Antibody Fv design against a DUF3820 family protein

The target is a DUF3820 family protein from Bacteroidota: MHDAPGNKTAMINAPSLPDPSLLQQLVEMKMPFGKYKGTLICDLPTFYLEYFARKGFPAGKMGMLLSTMHEIRQNGLDNLLRPLRKRN

The starting Fv, with VH and VL each numbered sequentially, is: VH: EVQLVESGGGLVQPGGSLRLSCAASGFTLSTHIMSWVRQAPGKGLEWVSVILANGITFYADSVKGRFTISRHNSKNTLYLQMNSLRAEDTAVYYCARKLSSDEVWGQGTTVTVSS VL: DIVMTQSPSFLSASVGDRVTITCRASQGTDNLFAWYQQKPGKAPKLLIYAADKLASGVPSRFSGSGSGTEFTLTISSLQPEDFATYYCQQLDYSFTFTFGQGTKLEIK

Computed backbone of the complex, before any changes:
Amino acid sequence: MHDAPGNKTAMINAPSLPDPSLLQQLVEMKMPFGKYKGTLICDLPTFYLEYFARKGFPAGKMGMLLSTMHEIRQNGLDNLLRPLRKRN
Amino acid sequence: EVQLVESGGGLVQPGGSLRLSCAASGFTLSTHIMSWVRQAPGKGLEWVSVILANGITFYADSVKGRFTISRHNSKNTLYLQMNSLRAEDTAVYYCARKLSSDEVWGQGTTVTVSS
Amino acid sequence: DIVMTQSPSFLSASVGDRVTITCRASQGTDNLFAWYQQKPGKAPKLLIYAADKLASGVPSRFSGSGSGTEFTLTISSLQPEDFATYYCQQLDYSFTFTFGQGTKLEIK
């Protein structure tokens, strides 16, 4: 059970079951559009994440993943994702 | 000058509720990772919760389901709603702006859970 | 649960000494270690982030090293203002921060 909301009330995530963790999605999901289509979200260049931070992140799940990846990059937390890449 | 000031601590009975506030000045709170950390009397530091700039939250296992971190952007204020309080929640509660090279901490607010 | 164990828990040293504090994690997340200093009645202060990077305004006598599950804070020449309690902290892949139990450093 993840810490993020997943029931019908105020959020902490339980699955609408089962969902991958937010961080796991950063290492599994690929950019669905743009110059870096097909690139894993966690592999996006810093300048591209910064472009979205200036312009505004997309709505919905993709915006959440991109803004989370931007925060990870800005805070030097990329190594947080390393063990998750080895999971499969 | 960047400052964080916690408030809302006090004495509360077990099972009670309390909301802590952390007023930020000198920066925009909603653009940073913000955290609560507590320290029981005579004990070490214990992380409680974090909220990312995009609003995603994480919690220590000891507080999941009982505590809620939130913020009010126009008031530039971070909150910790604490429900179902237990004696082991007695501590000084600090709020902090988490950056990799430049962190800012408040001076803390004291919560005492006692019958 | 990740357990962070600092050694020693208590240390007495003289001004000018080289001091080393070690932190072991039950599980490692490579380079997601930080070191904090806390003086009585004060909030913690970040010293080292990313295992070996000096935080803003921290004197160069402080340094960090290590990888995997073992990390070290070194004070190369102890100053009177350095007596405090020191904590390591790890961030793990569950986005959980864990502090060590602390090392109290006293000056002889």
């Amino acid at each position: 059970m993840h810490d993020a909301p997943g029931n019908k009330t105020a959020m902490i995530n339980a699955p609408s079951l089962p969902d991958p963790s937010l961080l796991q999605q950063l290492v599994e999901m690929k950019m669905p559009f743009g110059k870096y289509k097909g690139t894993l979200i966690c592999d996006l260049p810093t300048f591209y994440l910064e472009y979205f931070a200036r312009k505004g992140f997309p709505a919905g799940k993709m915006g959440m993943l991109l803004s989370t990846m931007h925060e990870i990059r800005q805070n030097g937390l990329d190594n947080l994702l390393r063990p998750l890449r080895k999971r499969n | 000058e960047v400052q964080l000031v916690e408030s809302g601590g006090g004495l509360v009975q077990p099972g009670g509720s309390l909301r802590l506030s952390c007023a930020a000045s000198g920066f925009t709170l909603s653009t940073h990772i913000m955290s609560w950390v507590r320290q029981a009397p005579g004990k070490g530091l214990e992380w409680v919760s974090v909220i990312l700039a995009n609003g995603i939250t994480f919690y220590a296992d000891s507080v999941k389901g009982r505590f809620t971190i939130s913020r009010h952007n126009s008031k530039n204020t971070l909150y910790l709603q604490m429900n179902s309080l237990r004696a082991e929640d007695t501590a000084v509660y600090y709020c902090a702006r988490k950056l990799s090279s430049d962190e800012v901490w408040g001076q803390g607010t004291t919560v005492t859970v006692s019958s | 649960d990740i357990v962070m164990t600092q050694s020693p828990s208590f240390l007495s040293a003289s001004v000018g000494d080289r001091v080393t504090i070690t932190c072991r994690a039950s599980q490692g997340t490579d380079n997601l270690f930080a070191w904090y200093q806390q003086k009585p009645g004060k909030a913690p202060k970040l010293l080292i982030y990313a295992a070996d990077k000096l935080a803003s305004g921290v004197p160069s006598r402080f340094s960090g090293s290590g990888s995997g599950t073992e990390f070290t804070l070194t004070i190369s020449s102890l100053q009177p203002e350095d007596f405090a309690t020191y904590y390591c902290q790890q961030l793990d892949y569950s986005f959980t921060f864990t502090f060590g139990q602390g090392t109290k450093l006293e000056i002889k």

Every structure here is a computed model of the complex, and every outcome is a prediction drawn from such models rather than a measurement.

1. What happens when the starting design takes VH L52K together with VL D30S, L32K and Y93W? The mutant is predicted to destabilize the complex greatly. In the parent, VH L52 rests against target E71, VL D30 forms a salt bridge with target R82, VL L32 lies on target L77, N79 and L80, and VL Y93 meets target L84. The mutant has no reliable pose, so its contacts are unknown. A charged lysine may be a poor substitute for a leucine among the target's leucines, but no single change can be blamed.

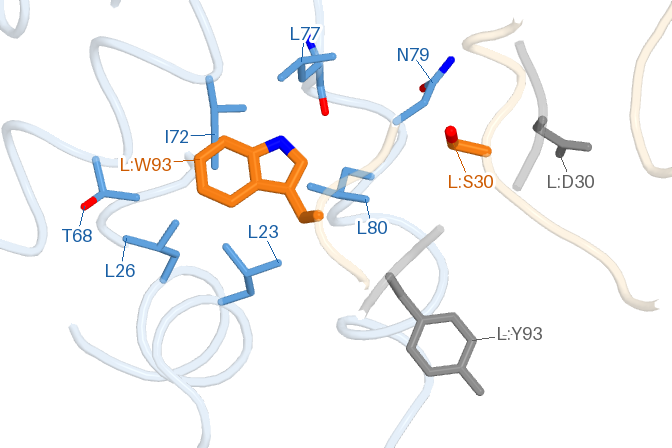
VL Y93W and D30S are laid onto the parent's pose near target L23, L77, N79 and L80, with old side chains gray, new ones orange and target residues blue. In every panel, a dashed line is a polar contact in that particular model; the description keeps to bonds found in a majority of the models.

2. How do VL D30T and T96K fare? They are predicted to stabilize the complex, and this mutant becomes the parent. The pose shifts, and VL position 30 trades its salt bridge with target R82 for packing against target L80. VL position 96 has no steady contact as either threonine or lysine. Threonine's methyl group plausibly suits a leucine neighbor better than a carboxylate does, though the gain belongs to the pair.

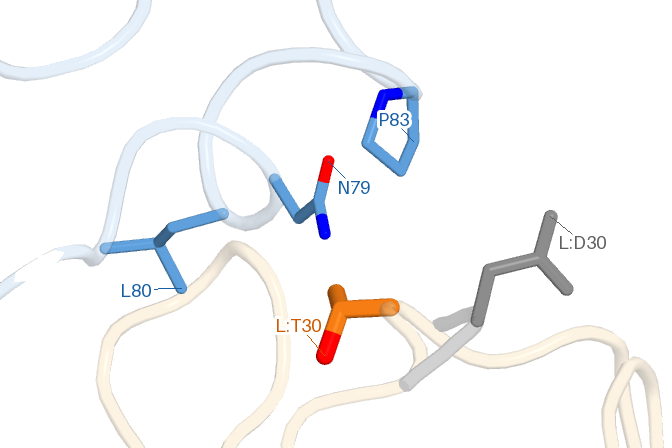
VL D30T is shown beside target N79, L80 and P83, with the old binder laid onto the new pose.

3. What does VH A53R do on its own? It is predicted to destabilize the complex and is dropped. The alanine makes a backbone hydrogen bond with target E71. Arginine keeps that bond and adds both packing and a salt bridge with the same glutamate, while the pose shifts. These contacts look favorable and do not explain the loss. Accommodating the longer side chain may cost more than the charge pair returns.

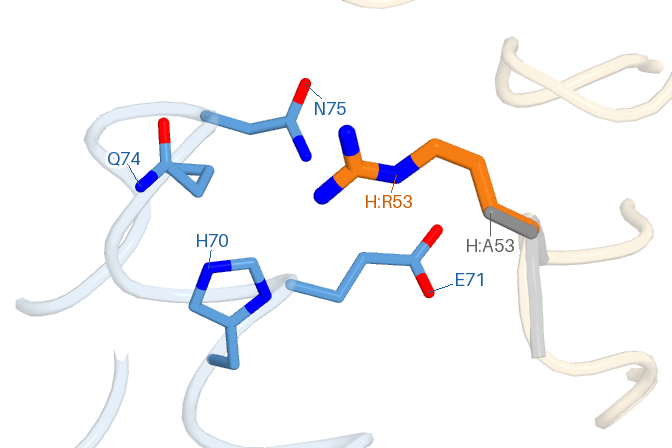
VH A53R is shown with target H70, E71, Q74 and N75.

4. What comes of pairing VL T30L with VL S94F? A large destabilization is predicted, so the parent stays. Where VL T30 touches target L80, the leucine also reaches target P83 and makes a backbone hydrogen bond with target N79. VL S94 grazes target P20 and L23, whereas the phenylalanine grazes target P18. The binder repositions, and VH A53 gains packing against target E71. Again the added contacts fail to account for the outcome.

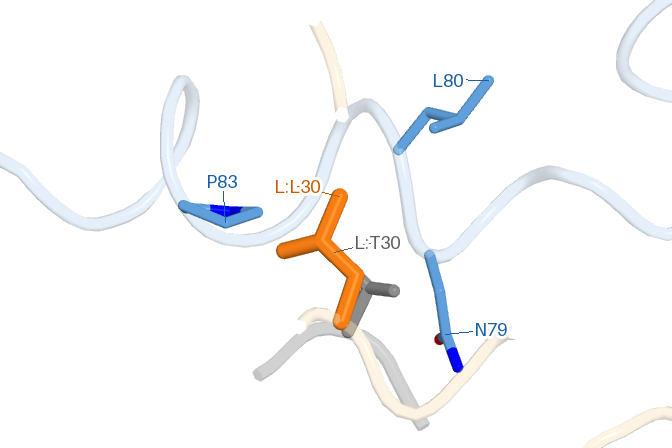
VL T30L is shown with target N79, L80 and P83.

5. How does the complex respond to VL Y93S? The change is predicted to stabilize it and is carried forward. Tyrosine and serine both sit against target P83 and L84, although the pose moves. Since the partners are the same, the contacts offer no clear cause. One reading is that a small side chain lets this CDR-L3 loop settle more comfortably against the target helix than an aromatic ring does.

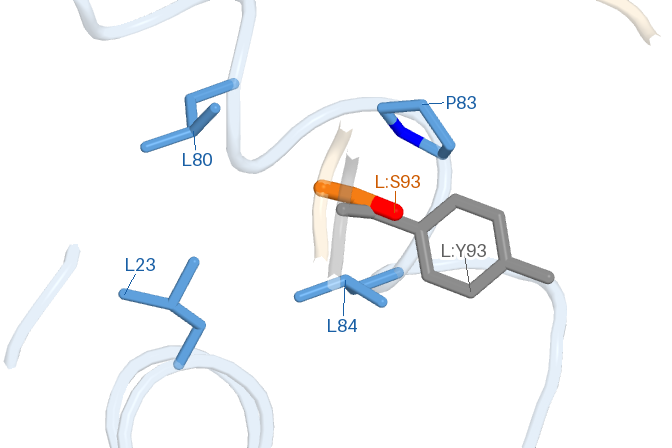
VL Y93S is shown among target L23, L80, P83 and L84.

6. What about VH L52I with VH G55L? Together they are predicted to destabilize the complex severely, and neither is kept. In the parent, VH L52 only brushes target T68 and E71, and VH G55 has no lasting contact. The mutant cannot be placed on the target with confidence. Branching close to the backbone at position 52, or losing glycine's flexibility at 55, could distort CDR-H2, but the two effects cannot be separated.

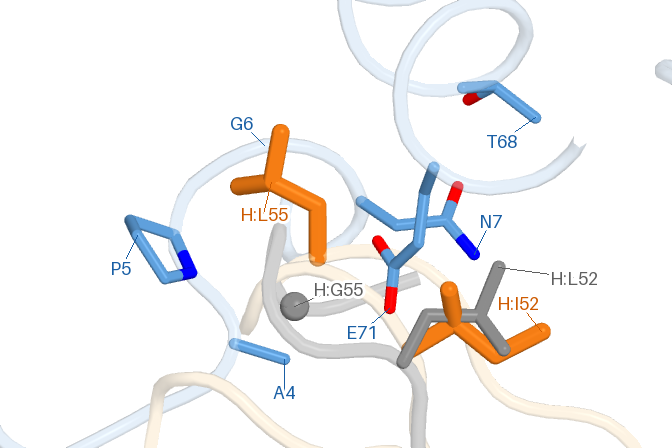
VH G55L and L52I are laid onto the parent's pose near target A4 through N7, T68 and E71.

7. Where do VH A53K and T57S, combined with VL L32M and S94L, leave the design? The set is predicted to destabilize the complex strongly and is discarded. VH K53 keeps the backbone hydrogen bond with target E71, packs against it and adds a hydrogen bond to target Q74. VH S57 newly skims target P18, and VL position 94 still skims target L23. VL M32 holds target L77 but loses the leucine's contacts with target N79 and L80. In the shifted pose, VL S93 gains a hydrogen bond to the backbone of target L80 and loses its packing on target P83. Thinner packing along this helix may contribute.

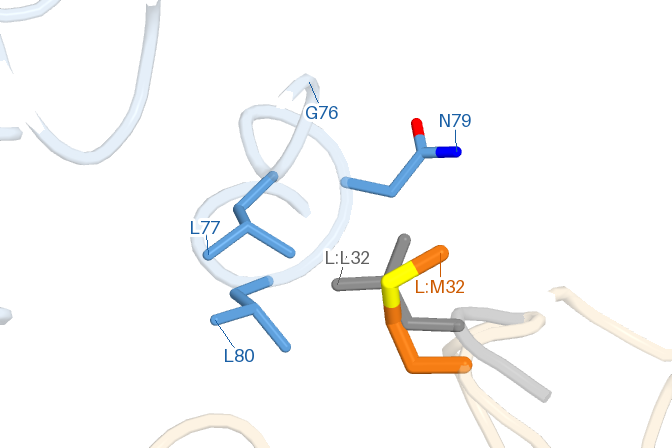
VL L32M is shown with target G76, L77, N79 and L80.

8. What is the effect of VH H32Y and I56V alongside VL T29G and F33V? This mutant is predicted to stabilize the complex and takes over as the parent. VH V56 covers target L22 and M64 as the isoleucine did, keeping a hydrophobic side chain on a hydrophobic patch. VL G29 comes into faint contact with target P83, while VH position 32 and VL position 33 have no steady contact before or after. VL S93 also gains a hydrogen bond to the backbone of target L80. The benefit may come from subtle loop adjustments, and no one change can claim it.

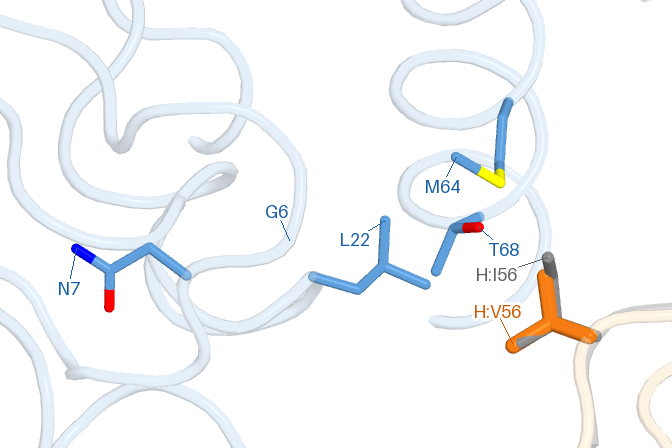
VH I56V is shown with target G6, N7, L22, M64 and T68.

9. How does VH T31S compare with the parent? Predicted stability is essentially unchanged, and the parent is retained. Neither threonine nor serine at this CDR-H1 position engages the target steadily, which probably explains the tolerance. The pose does shift, and VL S93 stops packing against target P83, with no evident net cost.

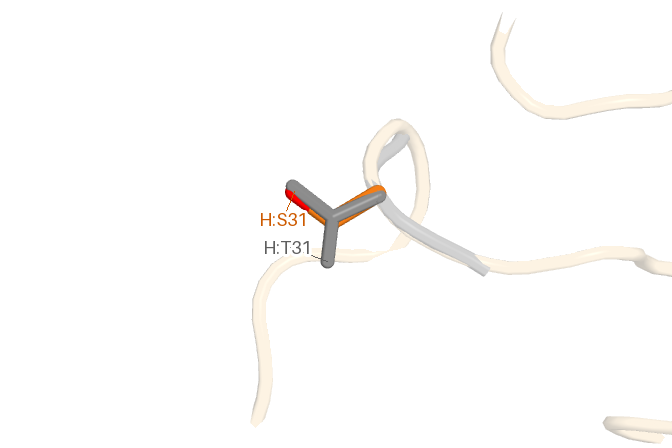
VH T31S is shown with the old binder laid onto the new pose and no target residue close enough to draw.

10. What follows from VH S101K and D102R plus VL G29D and N31D? They are predicted to leave the complex about as stable as before and are not adopted. The two CDR-H3 positions remain without steady contacts. VL D29 packs against target P83, which glycine only brushed, and makes a backbone hydrogen bond with target R82. VL D31 forms a salt bridge with that arginine, where the asparagine had no regular partner. VL T30 gains a backbone hydrogen bond with target N79, while VL S93 loses its bond to target L80. Gains and losses may cancel, especially as charged groups must shed water to pair.

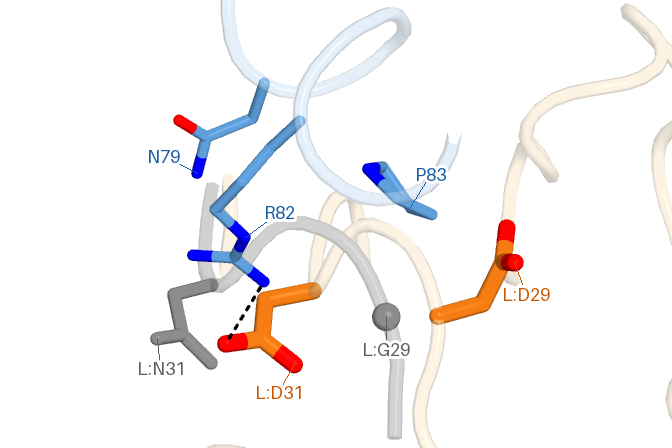
VL G29D and N31D are shown with target N79, R82 and P83.

11. How does a mutant with VH A53T and VL F95I do? It is predicted to destabilize the complex by a wide margin, and the parent stands. VH T53 retains the backbone hydrogen bond with target E71 and adds packing and further hydrogen bonding there. VL I95 touches target L23 and L80, as the phenylalanine did. Elsewhere, packing is lost between VH L99 and target L77, and between VL S93 and target P83. Isoleucine may fill the space between the leucines less well than a ring, though the threonine could also be responsible.

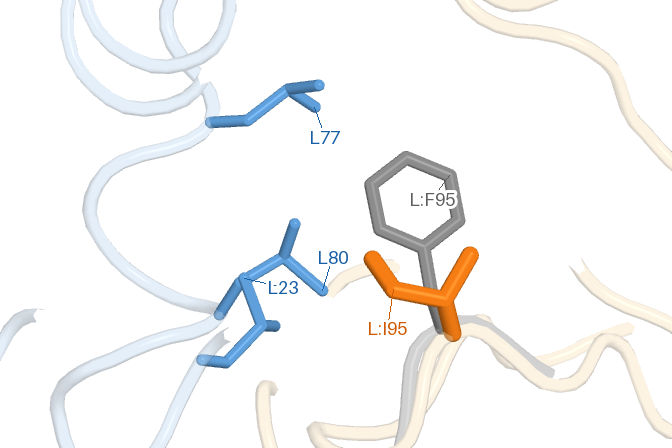
VL F95I is shown among target L23, L77 and L80.

12. What does VH N54S bring? The prediction is that it destabilizes the complex, so asparagine stays. VH N54 hydrogen bonds to target S67 and T68 and makes a backbone hydrogen bond with target E71. Serine keeps the backbone bond but merely rests against target S67, and VL S93 loses its packing on target P83. Serine is probably too short to reproduce the bonds that the amide makes along this helix.

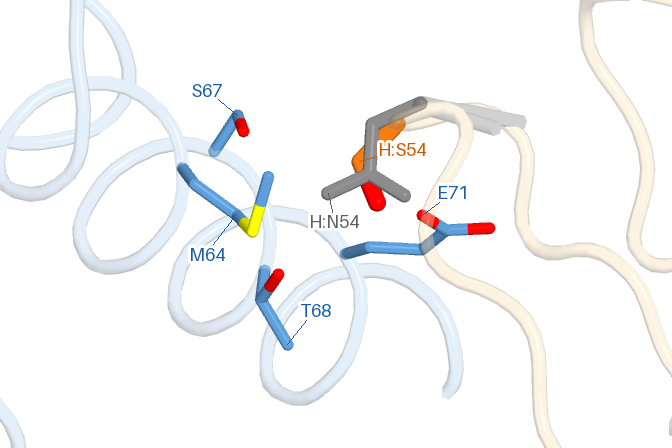
VH N54S is shown with target M64, S67, T68 and E71.

13. What happens when VL T30L is made alone? It is predicted to destabilize the complex and is set aside. In this parent, VL T30 nestles against target N79, L80 and P83. Leucine keeps target P83 and makes a backbone hydrogen bond with target N79, but leaves target L80. As the pose shifts, VL L91 and F95 pick up target L77, VL L32 loses target N79, and VL S93 loses its hydrogen bond to target L80. Both mutants carrying this leucine fare worse than their parents, which suggests that its bulk displaces the binder.

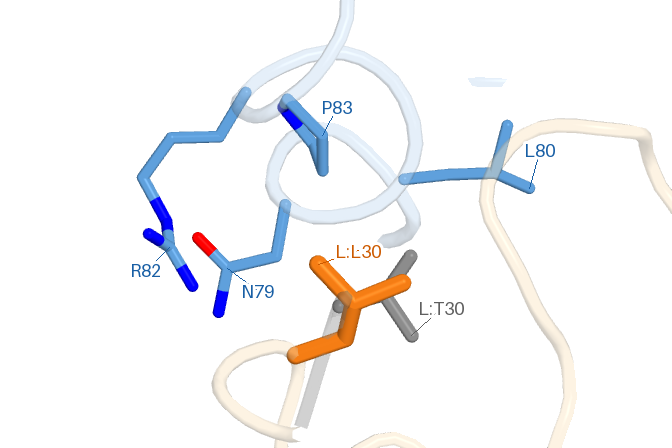
VL T30L is shown beside target N79, L80, R82 and P83.

14. How do VH L52H and VL L32I turn out? The pair is predicted to destabilize the complex greatly, leaving the parent in place. The parent's VH L52 lightly touches target T68 and E71, and its VL L32 lies across target L77, N79 and L80. No trustworthy pose emerges for the mutant. The shape of leucine may matter at either site, but the result cannot say which.

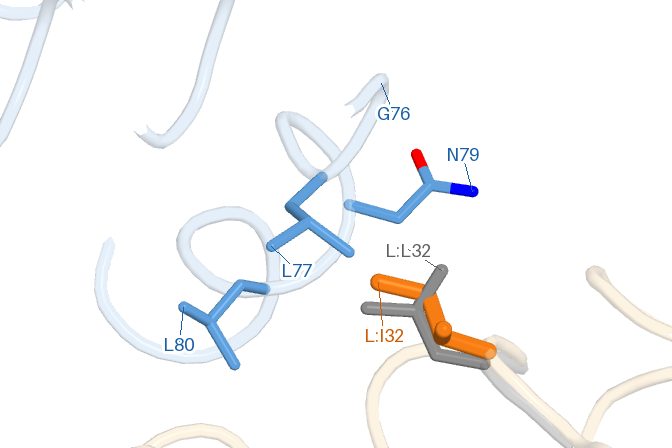
VL L32I is laid onto the parent's pose near target G76, L77, N79 and L80.

15. What if VH L52F, N54S and F58I are combined with VL G29I? Severe destabilization is predicted, and none of the changes is kept. In the parent, VH N54 hydrogen bonds with target S67, T68 and E71. The other contacts are glancing: VH L52 with target T68 and E71, VH F58 with target L22, and VL G29 with target P83. The mutant's pose is too uncertain to read. VH N54S is already unfavorable alone, and every mutant replacing VH L52 lacks a reliable pose, hinting that this leucine supports CDR-H2.

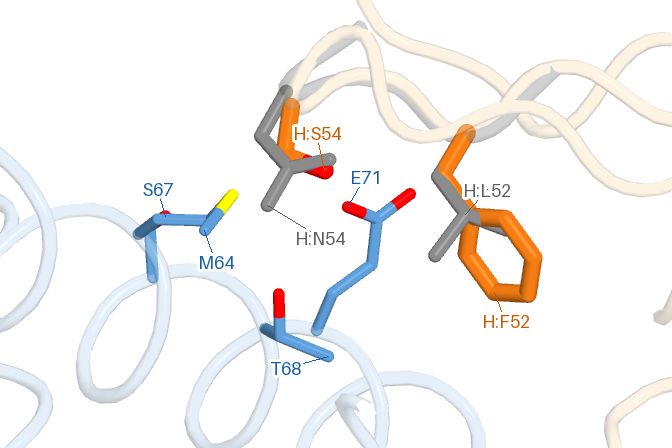
VH N54S and L52F are laid onto the parent's pose near target M64, S67, T68 and E71.

16. What is the result of VL A55G? It is predicted neither to stabilize nor to destabilize the complex appreciably, and the parent is kept. This CDR-L2 position makes no steady contact with either residue in place, so removing the methyl group presumably matters little to the interface.

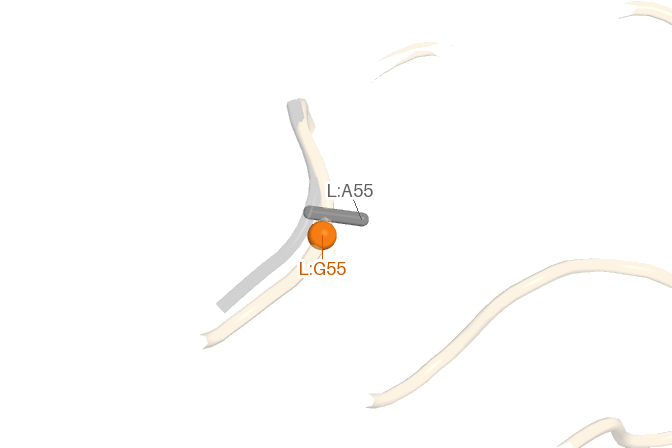
VL A55G is shown with no target residue near enough to draw.

The best design is mutant 8, which carries VH H32Y and I56V with VL T29G, D30T, F33V, Y93S and T96K. Its interface is modelled with confidence, and its complex is predicted to be far more stable than that of the starting design.

Its sequence is: VH: EVQLVESGGGLVQPGGSLRLSCAASGFTLSTYIMSWVRQAPGKGLEWVSVILANGVTFYADSVKGRFTISRHNSKNTLYLQMNSLRAEDTAVYYCARKLSSDEVWGQGTTVTVSS VL: DIVMTQSPSFLSASVGDRVTITCRASQGGTNLVAWYQQKPGKAPKLLIYAADKLASGVPSRFSGSGSGTEFTLTISSLQPEDFATYYCQQLDSSFKFTFGQGTKLEIK

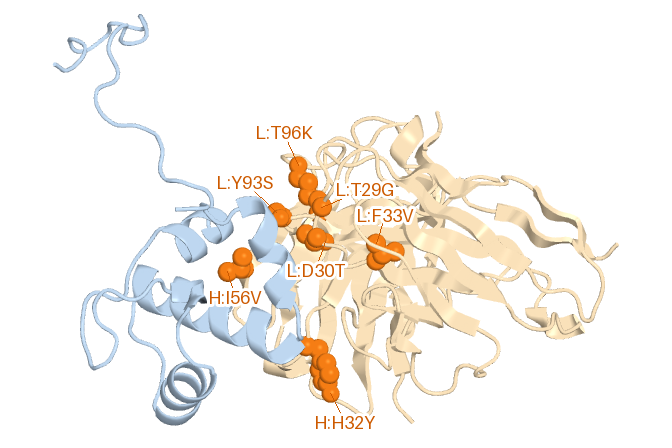
The whole final complex is shown with the target pale blue, the binder pale orange and the side chains that differ from the start as orange spheres.

What does this target want from a binder? The predictions favor well-fitted hydrophobic cover for its helical leucines. VL L32 lies on target L77, N79 and L80, VL L91 on target L80, the VL F95 ring on target L23 and L80, and VH L99 on target L77. Beside them, small uncharged residues are favored: threonine at VL 30 against target N79, L80 and P83, and serine at VL 93, which meets target P83 and L84 and bonds to the backbone of target L80.

On the VH side, the predictions favor alanine at 53 and asparagine at 54. Both make backbone hydrogen bonds with target E71, and the asparagine also bonds to target S67 and T68. VH I33 packs against target E71, and a compact hydrophobic residue such as valine at VH 56 covers target L22 and M64.

Single changes argue against arginine at VH 53, serine at VH 54, leucine at VL 30 and tyrosine at VL 93. Replacing VH L52, VL L32 or VL F95 also looks risky, although that evidence comes only from combined changes. Mutants that add salt bridges to target E71 or R82 bring no predicted gain, so the models appear to favor close fit over added charge pairs.